# A nanobody on an Aeromonas LSM domain

The surface that this nanobody covered, on an LSM domain-containing protein from Aeromonas, was made mostly of β-strands and their adjoining loops. It mixed exposed hydrophobic side chains with serines, threonines and several charged residues. All structures here were computed, and each change in binding reflects how a prediction model rated the variant's interface, with nothing measured.

Target sequence: MASEHEIRSMIGKRVMLEKKSGAKFFGTLLSFQKERNRVTLGNLTIINKSGGITSTTEKRYFNADSKITPEIA

Starting nanobody: QVQLQESGGGLVQPGGSLRLSCIASGRTSNIEIMGWFRQVPGKERTFVSGIMWRSGFAYYVNSVKGRFTISRDRAKNTVYLQMNSLKPEDTAVYYCAAYDKSLNYRYWGQGTQVTVSS

Predicted structure:
Amino acid sequence: MASEHEIRSMIGKRVMLEKKSGAKFFGTLLSFQKERNRVTLGNLTIINKSGGITSTTEKRYFNADSKITPEIA
Amino acid sequence: QVQLQESGGGLVQPGGSLRLSCIASGRTSNIEIMGWFRQVPGKERTFVSGIMWRSGFAYYVNSVKGRFTISRDRAKNTVYLQMNSLKPEDTAVYYCAAYDKSLNYRYWGQGTQVTVSS
């Protein structure tokens, strides 16, 4: 689980967010709202646990406690 | 119009290794992900591994983690799958796949047979 500082350092960058289901969300980290425990991602490529892939330009909200890492190390 | 050609399949003993290659040709500029699936006769094609084309971020089905490594060479439009510590249950036809983000569409190769048997 990324700290507040780590999350804020990733704003504007491509990240990978993983849900407990194993689904992976590759997107641009647009914002972090600490008081709502929320991150916002855009320009998503979504990979389900079975390897299915889809993309969307719609932004989506996620729990900030999700596993979030930079896509590029 | 993307064409995928796999190679590198074959027959190996349990514990052995193989390296699969897949070359992409045609209109490849919008490929965002390349990867590998496998299929056993009578069953549906199942996911093995994928790699984000630009970043190199790799991901795997749990059953192959630590044994298989996906990599890519962007200059050659080629994805690789290094398969180590092979088991009989890895026996399958392995298919290369490429995801075009602009079309939201996935292309398939014709497959290469991997057989792990004593």

Residues are numbered sequentially along each chain, without an antibody numbering scheme. Each trial altered the parent sequence, meaning the best design up to that point.

## CDR3 and the target strand from I53 to S55

Trial 1 combined N104D and Y105K in CDR3. Binder N104 had only grazed target I53, T54 and S55, and Y105 had no lasting contact. The pair was favored by the calculation and entered the parent sequence. D104 hydrogen-bonded to the backbone of target S55, while K105 stayed clear of the target. A carboxylate is a good acceptor for a strand's exposed amide, which may explain the gain, although neither substitution was tested alone.

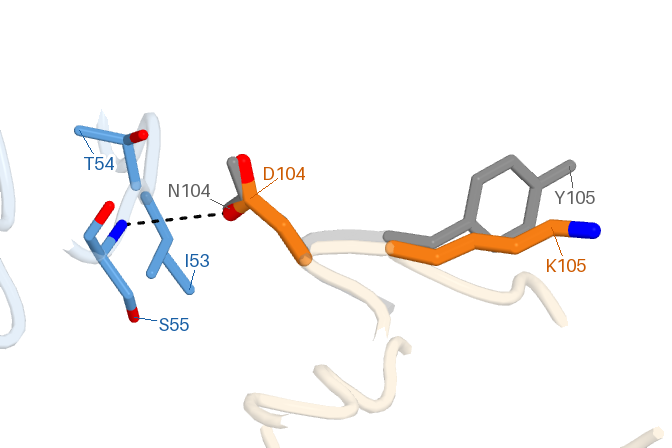
N104D and Y105K are shown near target I53, T54 and S55, with old side chains in gray, new ones in orange and target residues in blue. Dashes in these pictures mark polar contacts in a single prediction; a bond that most other predictions lack is treated as absent in the text.

Trial 2 made R106Q, replacing a CDR3 arginine that hydrogen-bonded to the backbone of target G51. The predicted effect was positive, and Q106 was carried forward. The glutamine merely brushed target I53, so the contacts did not explain the improvement. Shedding a positive charge near a lysine-bearing target loop may have helped.

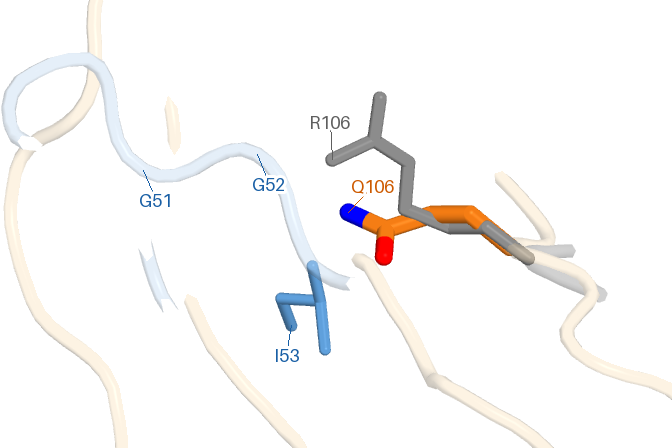
R106Q is shown with target G51, G52 and I53.

In trial 3, Y99R replaced a CDR3 tyrosine that lay against target I53 and T54 and hydrogen-bonded to the backbone and side chain of target S55. The variant was a far poorer predicted binder, and the model could not place it reliably. A flexible, charged side chain probably suited the partly hydrophobic spot beside I53 badly.

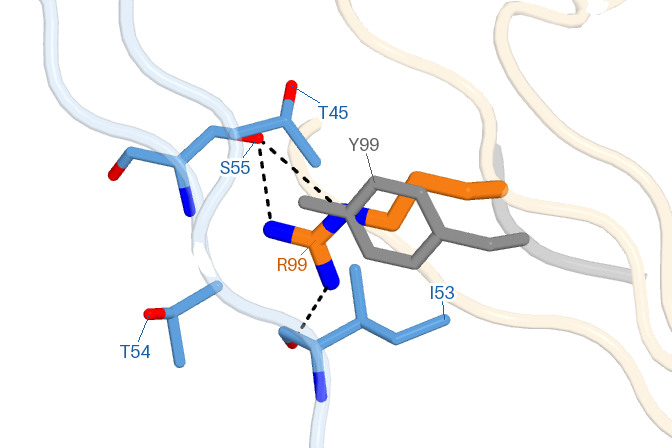
Y99R is shown with target T45, I53, T54 and S55.

## CDR2, its neighbors and the patch around target F26

Trial 4 paired E32T in CDR1 with F57I in CDR2. Binder E32 had rested on target T45 and hydrogen-bonded to it, while F57 had covered target M16, F26 and E71. The result was inferior by the score. T32 made no persistent contact, I57 no longer reached M16, and the hydrogen bonds from binder S55 to target E71 and from binder K101 to target T45 disappeared. Either smaller side chain could have loosened the fit.

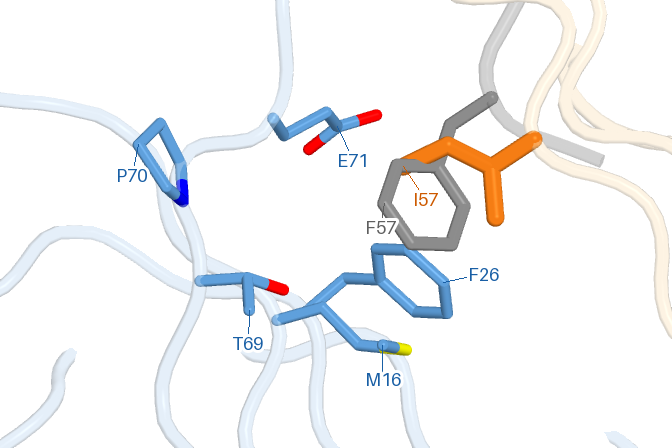
F57I is shown with target M16, F26, T69, P70 and E71.

Trial 5 introduced M52I and Q106T. Binder M52, in CDR2, had sat against target F26 and E71, and Q106 had lightly touched target I53. This combination was disfavored by the calculation. Both new residues kept the same partners, and binder Y59 gained contact with target F26, leaving no obvious cause. The stiffer β-branched side chains may have fitted less comfortably.

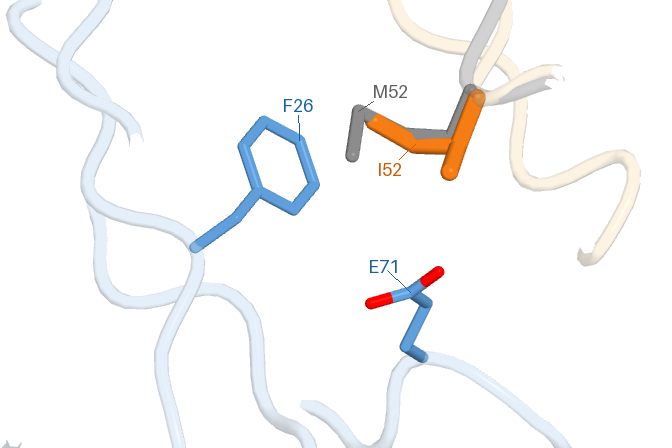
M52I is shown with target F26 and E71.

Trial 6 tried E32N and F57E, altering the binder residues that met target T45 and the patch of M16, F26 and E71. The predicted effect was strongly negative, and no dependable binding arrangement emerged. E57 would have brought a negative charge onto hydrophobic residues and beside target E71, a plausible penalty, though N32 may have shared the blame.

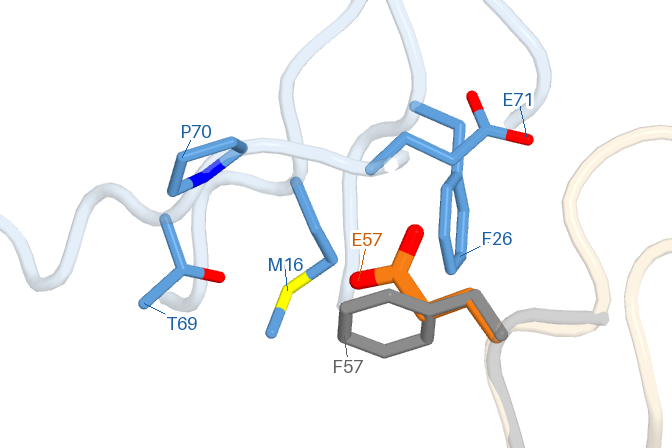
F57E is shown with target M16, F26, T69, P70 and E71, with the variant laid onto the earlier design's pose.

In trial 7, F57Y added a hydroxyl to the ring covering target M16, F26 and E71. The calculation rated it about level with the parent sequence, which kept F57. Tyrosine preserved all three contacts, suggesting that the broad aromatic face mattered and the hydroxyl added little.

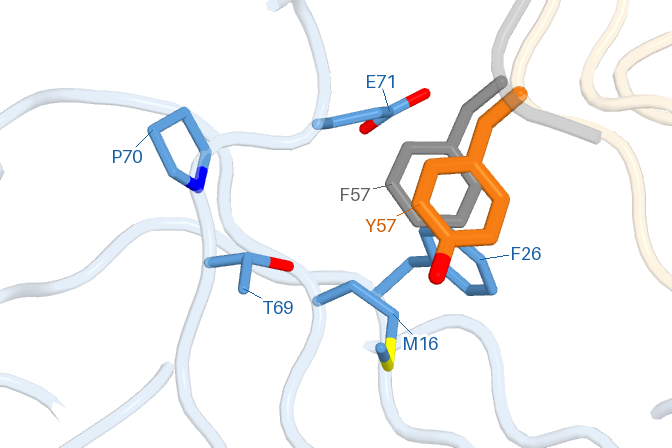
F57Y is shown with target M16, F26, T69, P70 and E71.

Trial 8 combined S55R in CDR2 with D104K. Binder S55 had nestled against target E71 and hydrogen-bonded to it, while D104 bonded to target T54 in the parent sequence's model. The pair was strongly disfavored, and the complex had no trustworthy pose. Arginine might seem a natural partner for E71, but it may have been too large for the serine's place. Lysine at 104 also removed an acceptor, so the cause could not be isolated.

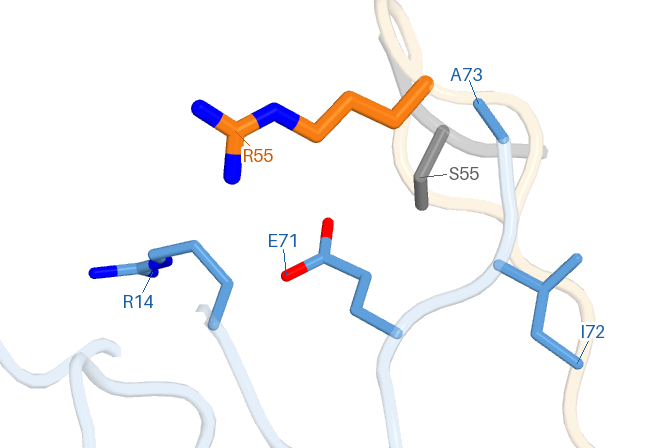
S55R is shown with target R14, E71, I72 and A73.

Trial 9 made Y59M and Q106V. Binder Y59, in CDR2, had leaned on target K24 and I47, while Q106 skimmed target I53. The predicted effect was neutral, and neither substitution was kept. M59 added target F26 to its partners, and V106 settled against I53. Framework residues F37 and F47 gained contacts, but some packing by binder E32, I33 and F47 was lost, so the changes may have canceled out.

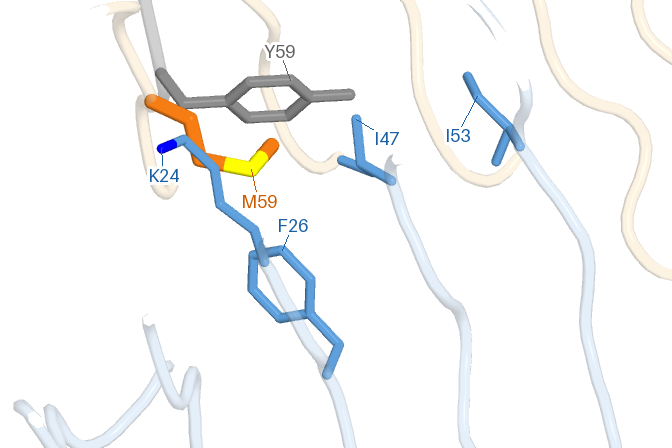
Y59M is shown with target K24, F26, I47 and I53.

## CDR3 near target T45

Trial 10 tested K101W. This CDR3 lysine hydrogen-bonded to target T45 but also lay near the like charge of target R14. The variant was far inferior by the score. W101 found no stable contact, and binder K65 came close to target K67, another pairing of like charges. The lysine's reach and polar tip were apparently worth more than any relief from repulsion.

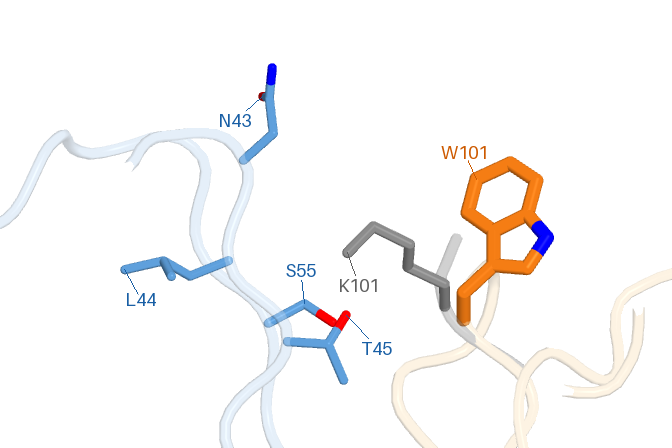
K101W is shown with target N43, L44, T45 and S55.

In trial 11, Y99F removed the hydroxyl from the tyrosine that contacted target I53 and T54 and hydrogen-bonded to target S55. This gave a much poorer predicted binder. F99 lay against target T45, I53, T54 and S55 without hydrogen bonds, and a new salt bridge between binder E32 and target R14 did not compensate. A ring of this size may have needed its polar anchor to sit well here.

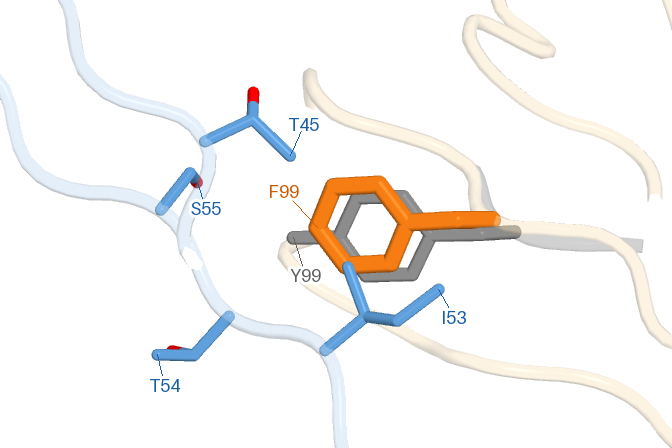
Y99F is shown with target T45, I53, T54 and S55.

Trial 12 joined S55Q to Y99R, changing the binder serine that bonded to target E71 and the tyrosine on the target's I53–S55 strand. The calculation disfavored it heavily and gave no reliable pose. Y99R had done the same alone, so little could be learned about glutamine at 55.

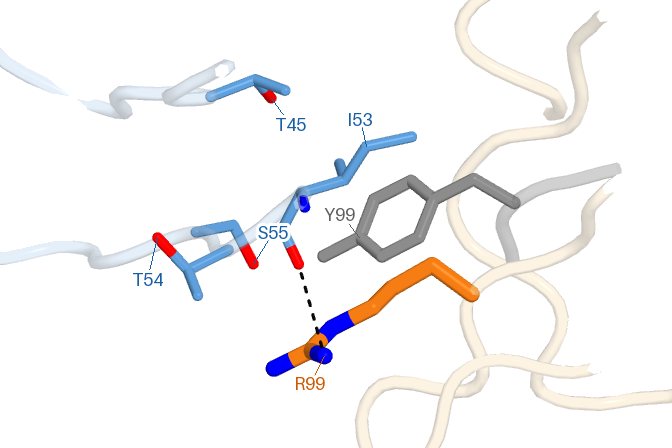
Y99R is shown with target T45, I53, T54 and S55.

## Contacts from target E71 across to K24 and T45

Trial 13 brought together F57H and D104R. Binder F57 had covered target M16, F26 and E71, and D104 had bonded to target T54. The predicted effect was large and negative. H57 had no sustained contact, while R104 lay against target S55 without a hydrogen bond. Binder M52 and S55 each lost an interaction with target E71. A smaller, more polar ring probably covered the hydrophobic patch poorly, though the charge reversal at 104 may also have contributed.

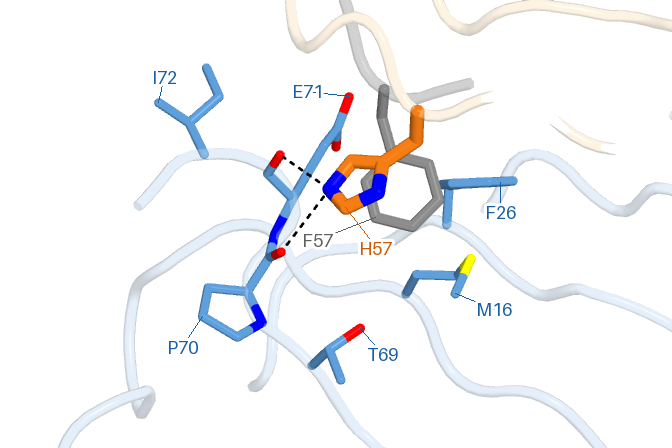
F57H is shown with target M16, F26, T69, P70, E71 and I72.

Trial 14 made Y59N and K101I, replacing the tyrosine on target K24 and I47 and the lysine bonded to target T45. The variant was greatly inferior by the score and could not be docked with confidence. Isoleucine, like tryptophan, lacked the lysine's amino group, which may have mattered again. The share due to N59 was unknown.

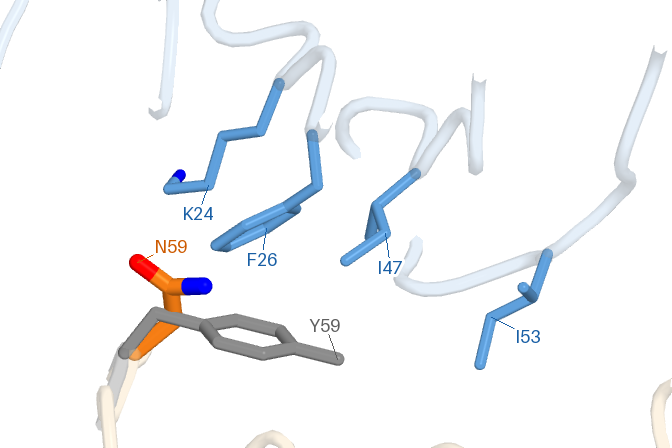
Y59N is shown with target K24, F26, I47 and I53, with the variant laid onto the earlier design's pose.

In trial 15, E32F replaced the CDR1 glutamate that touched and hydrogen-bonded to target T45. It was a poorer predicted binder than the parent sequence. F32 still lay against T45 but could not bond to it. Binder K101 also lost its bond to T45, and binder I33 left target I47. The glutamate may have helped organize this polar corner.

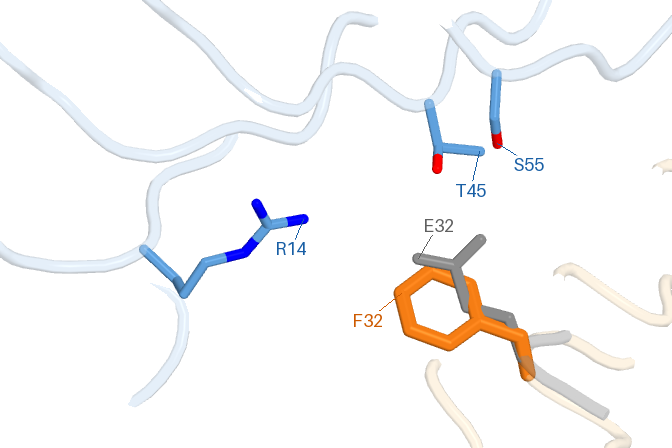
E32F is shown with target R14, T45 and S55.

Trial 16 tested S55K alone, at the binder serine bonded to target E71. The calculation strongly disfavored it, and no convincing pose was found. Since charge pairing should have been attractive, the result suggested that this position needed a short side chain, in keeping with the variants carrying arginine or glutamine there.

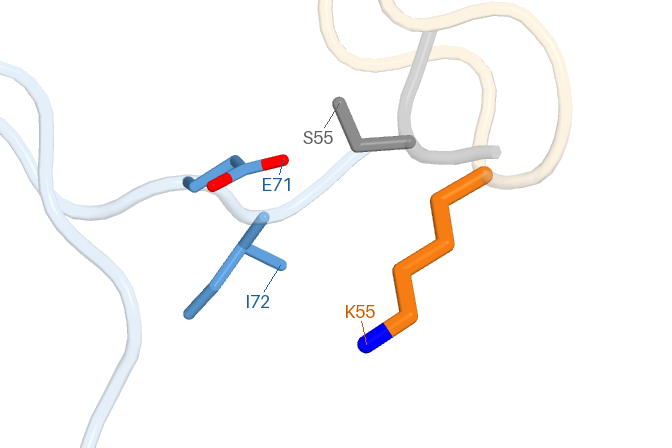
S55K is shown with target E71 and I72.

## The binder residues facing target K24 and I53

Trial 17 combined Y59T and Y99L. Binder Y59 had rested on target K24 and I47, while Y99 had contacted target I53 and T54 and bonded to target S55. The variant was superior by the score and became the parent sequence.

T59 hydrogen-bonded to target K24 and lay against K24 and F26. L99 kept the contacts with I53 and T54 but lost the hydrogen bonds. Binder E32 formed a salt bridge with target R14, and framework F37 reached target G52 and I53, while binder F47 left target G51 and D104 lost its bond to T54. Two smaller side chains may have let the surfaces settle together differently, making tyrosine's hydrogen bonds dispensable. Neither substitution could be credited alone.

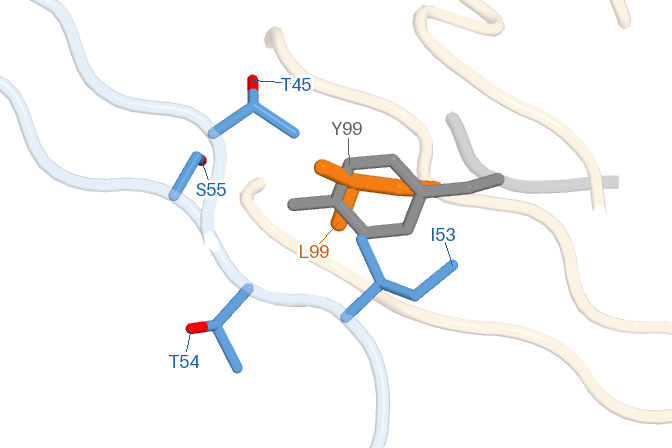
Y99L is shown with target T45, I53, T54 and S55.

Trial 18 made L99I, exchanging the leucine on target I53 and T54 for its isomer. The predicted effect was sharply negative, with no credible pose, so L99 stayed. Because the two residues have similar size and hydrophobicity, shape was the likely cause: isoleucine branches closer to the backbone.

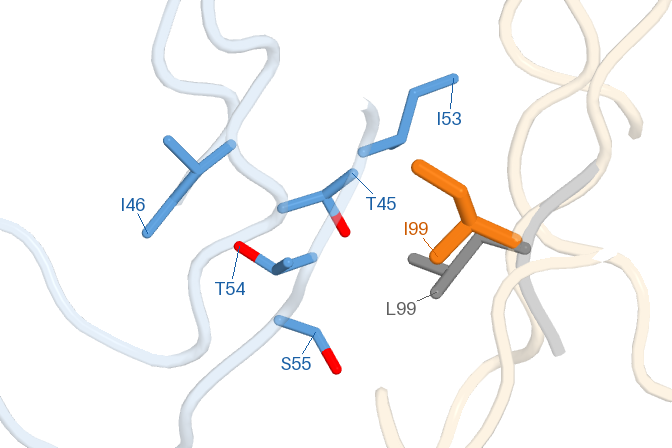
L99I is shown with target T45, I46, I53, T54 and S55, with the variant laid onto the earlier design's pose.

## The whole interface

The best design came from trial 17 and carried Y59T, Y99L, N104D, Y105K and R106Q. It was a far better predicted binder than the starting nanobody, and its interface was modeled with confidence.

Final nanobody: QVQLQESGGGLVQPGGSLRLSCIASGRTSNIEIMGWFRQVPGKERTFVSGIMWRSGFATYVNSVKGRFTISRDRAKNTVYLQMNSLKPEDTAVYYCAALDKSLDKQYWGQGTQVTVSS

In the final model, binder D104 hydrogen-bonded to target S55, Q106 to the backbone of target I53, and K101 to target N43 and T45. The framework took part too, with binder F37, E44, F47 and W108 meeting the target between I47 and I53.

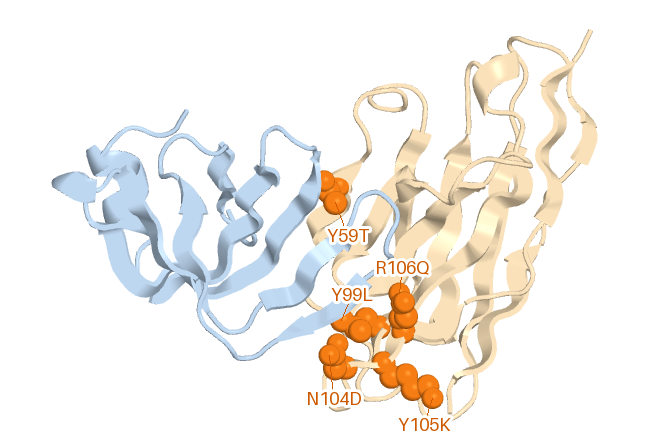
The final complex is shown with the target in pale blue, the binder in pale orange and the side chains that differ from the start as orange spheres.

## What the predictions favor on this target

On the patch formed by target M16, F26 and E71, the predictions favor phenylalanine or tyrosine at binder position 57, supported by M52 and a small hydrogen-bonding serine at 55. Around target T45 and R14, they favor retaining binder E32 and K101 for their polar contacts. Along the target's I53–S55 strand, they favor an acceptor such as aspartate at 104, adopted together with K105, and neutral glutamine over arginine at 106.

Position 99 needs a closely fitting side chain beside target I53. Leucine did best there when paired with threonine at 59, which bonded to target K24. The predictions argue against arginine, phenylalanine or isoleucine at 99, long side chains at 55, and hydrophobic replacements at 32 or 101. With less certainty, because they were tested only in pairs, they also argue against smaller or charged residues at 57, isoleucine at 52 and a positive charge at 104.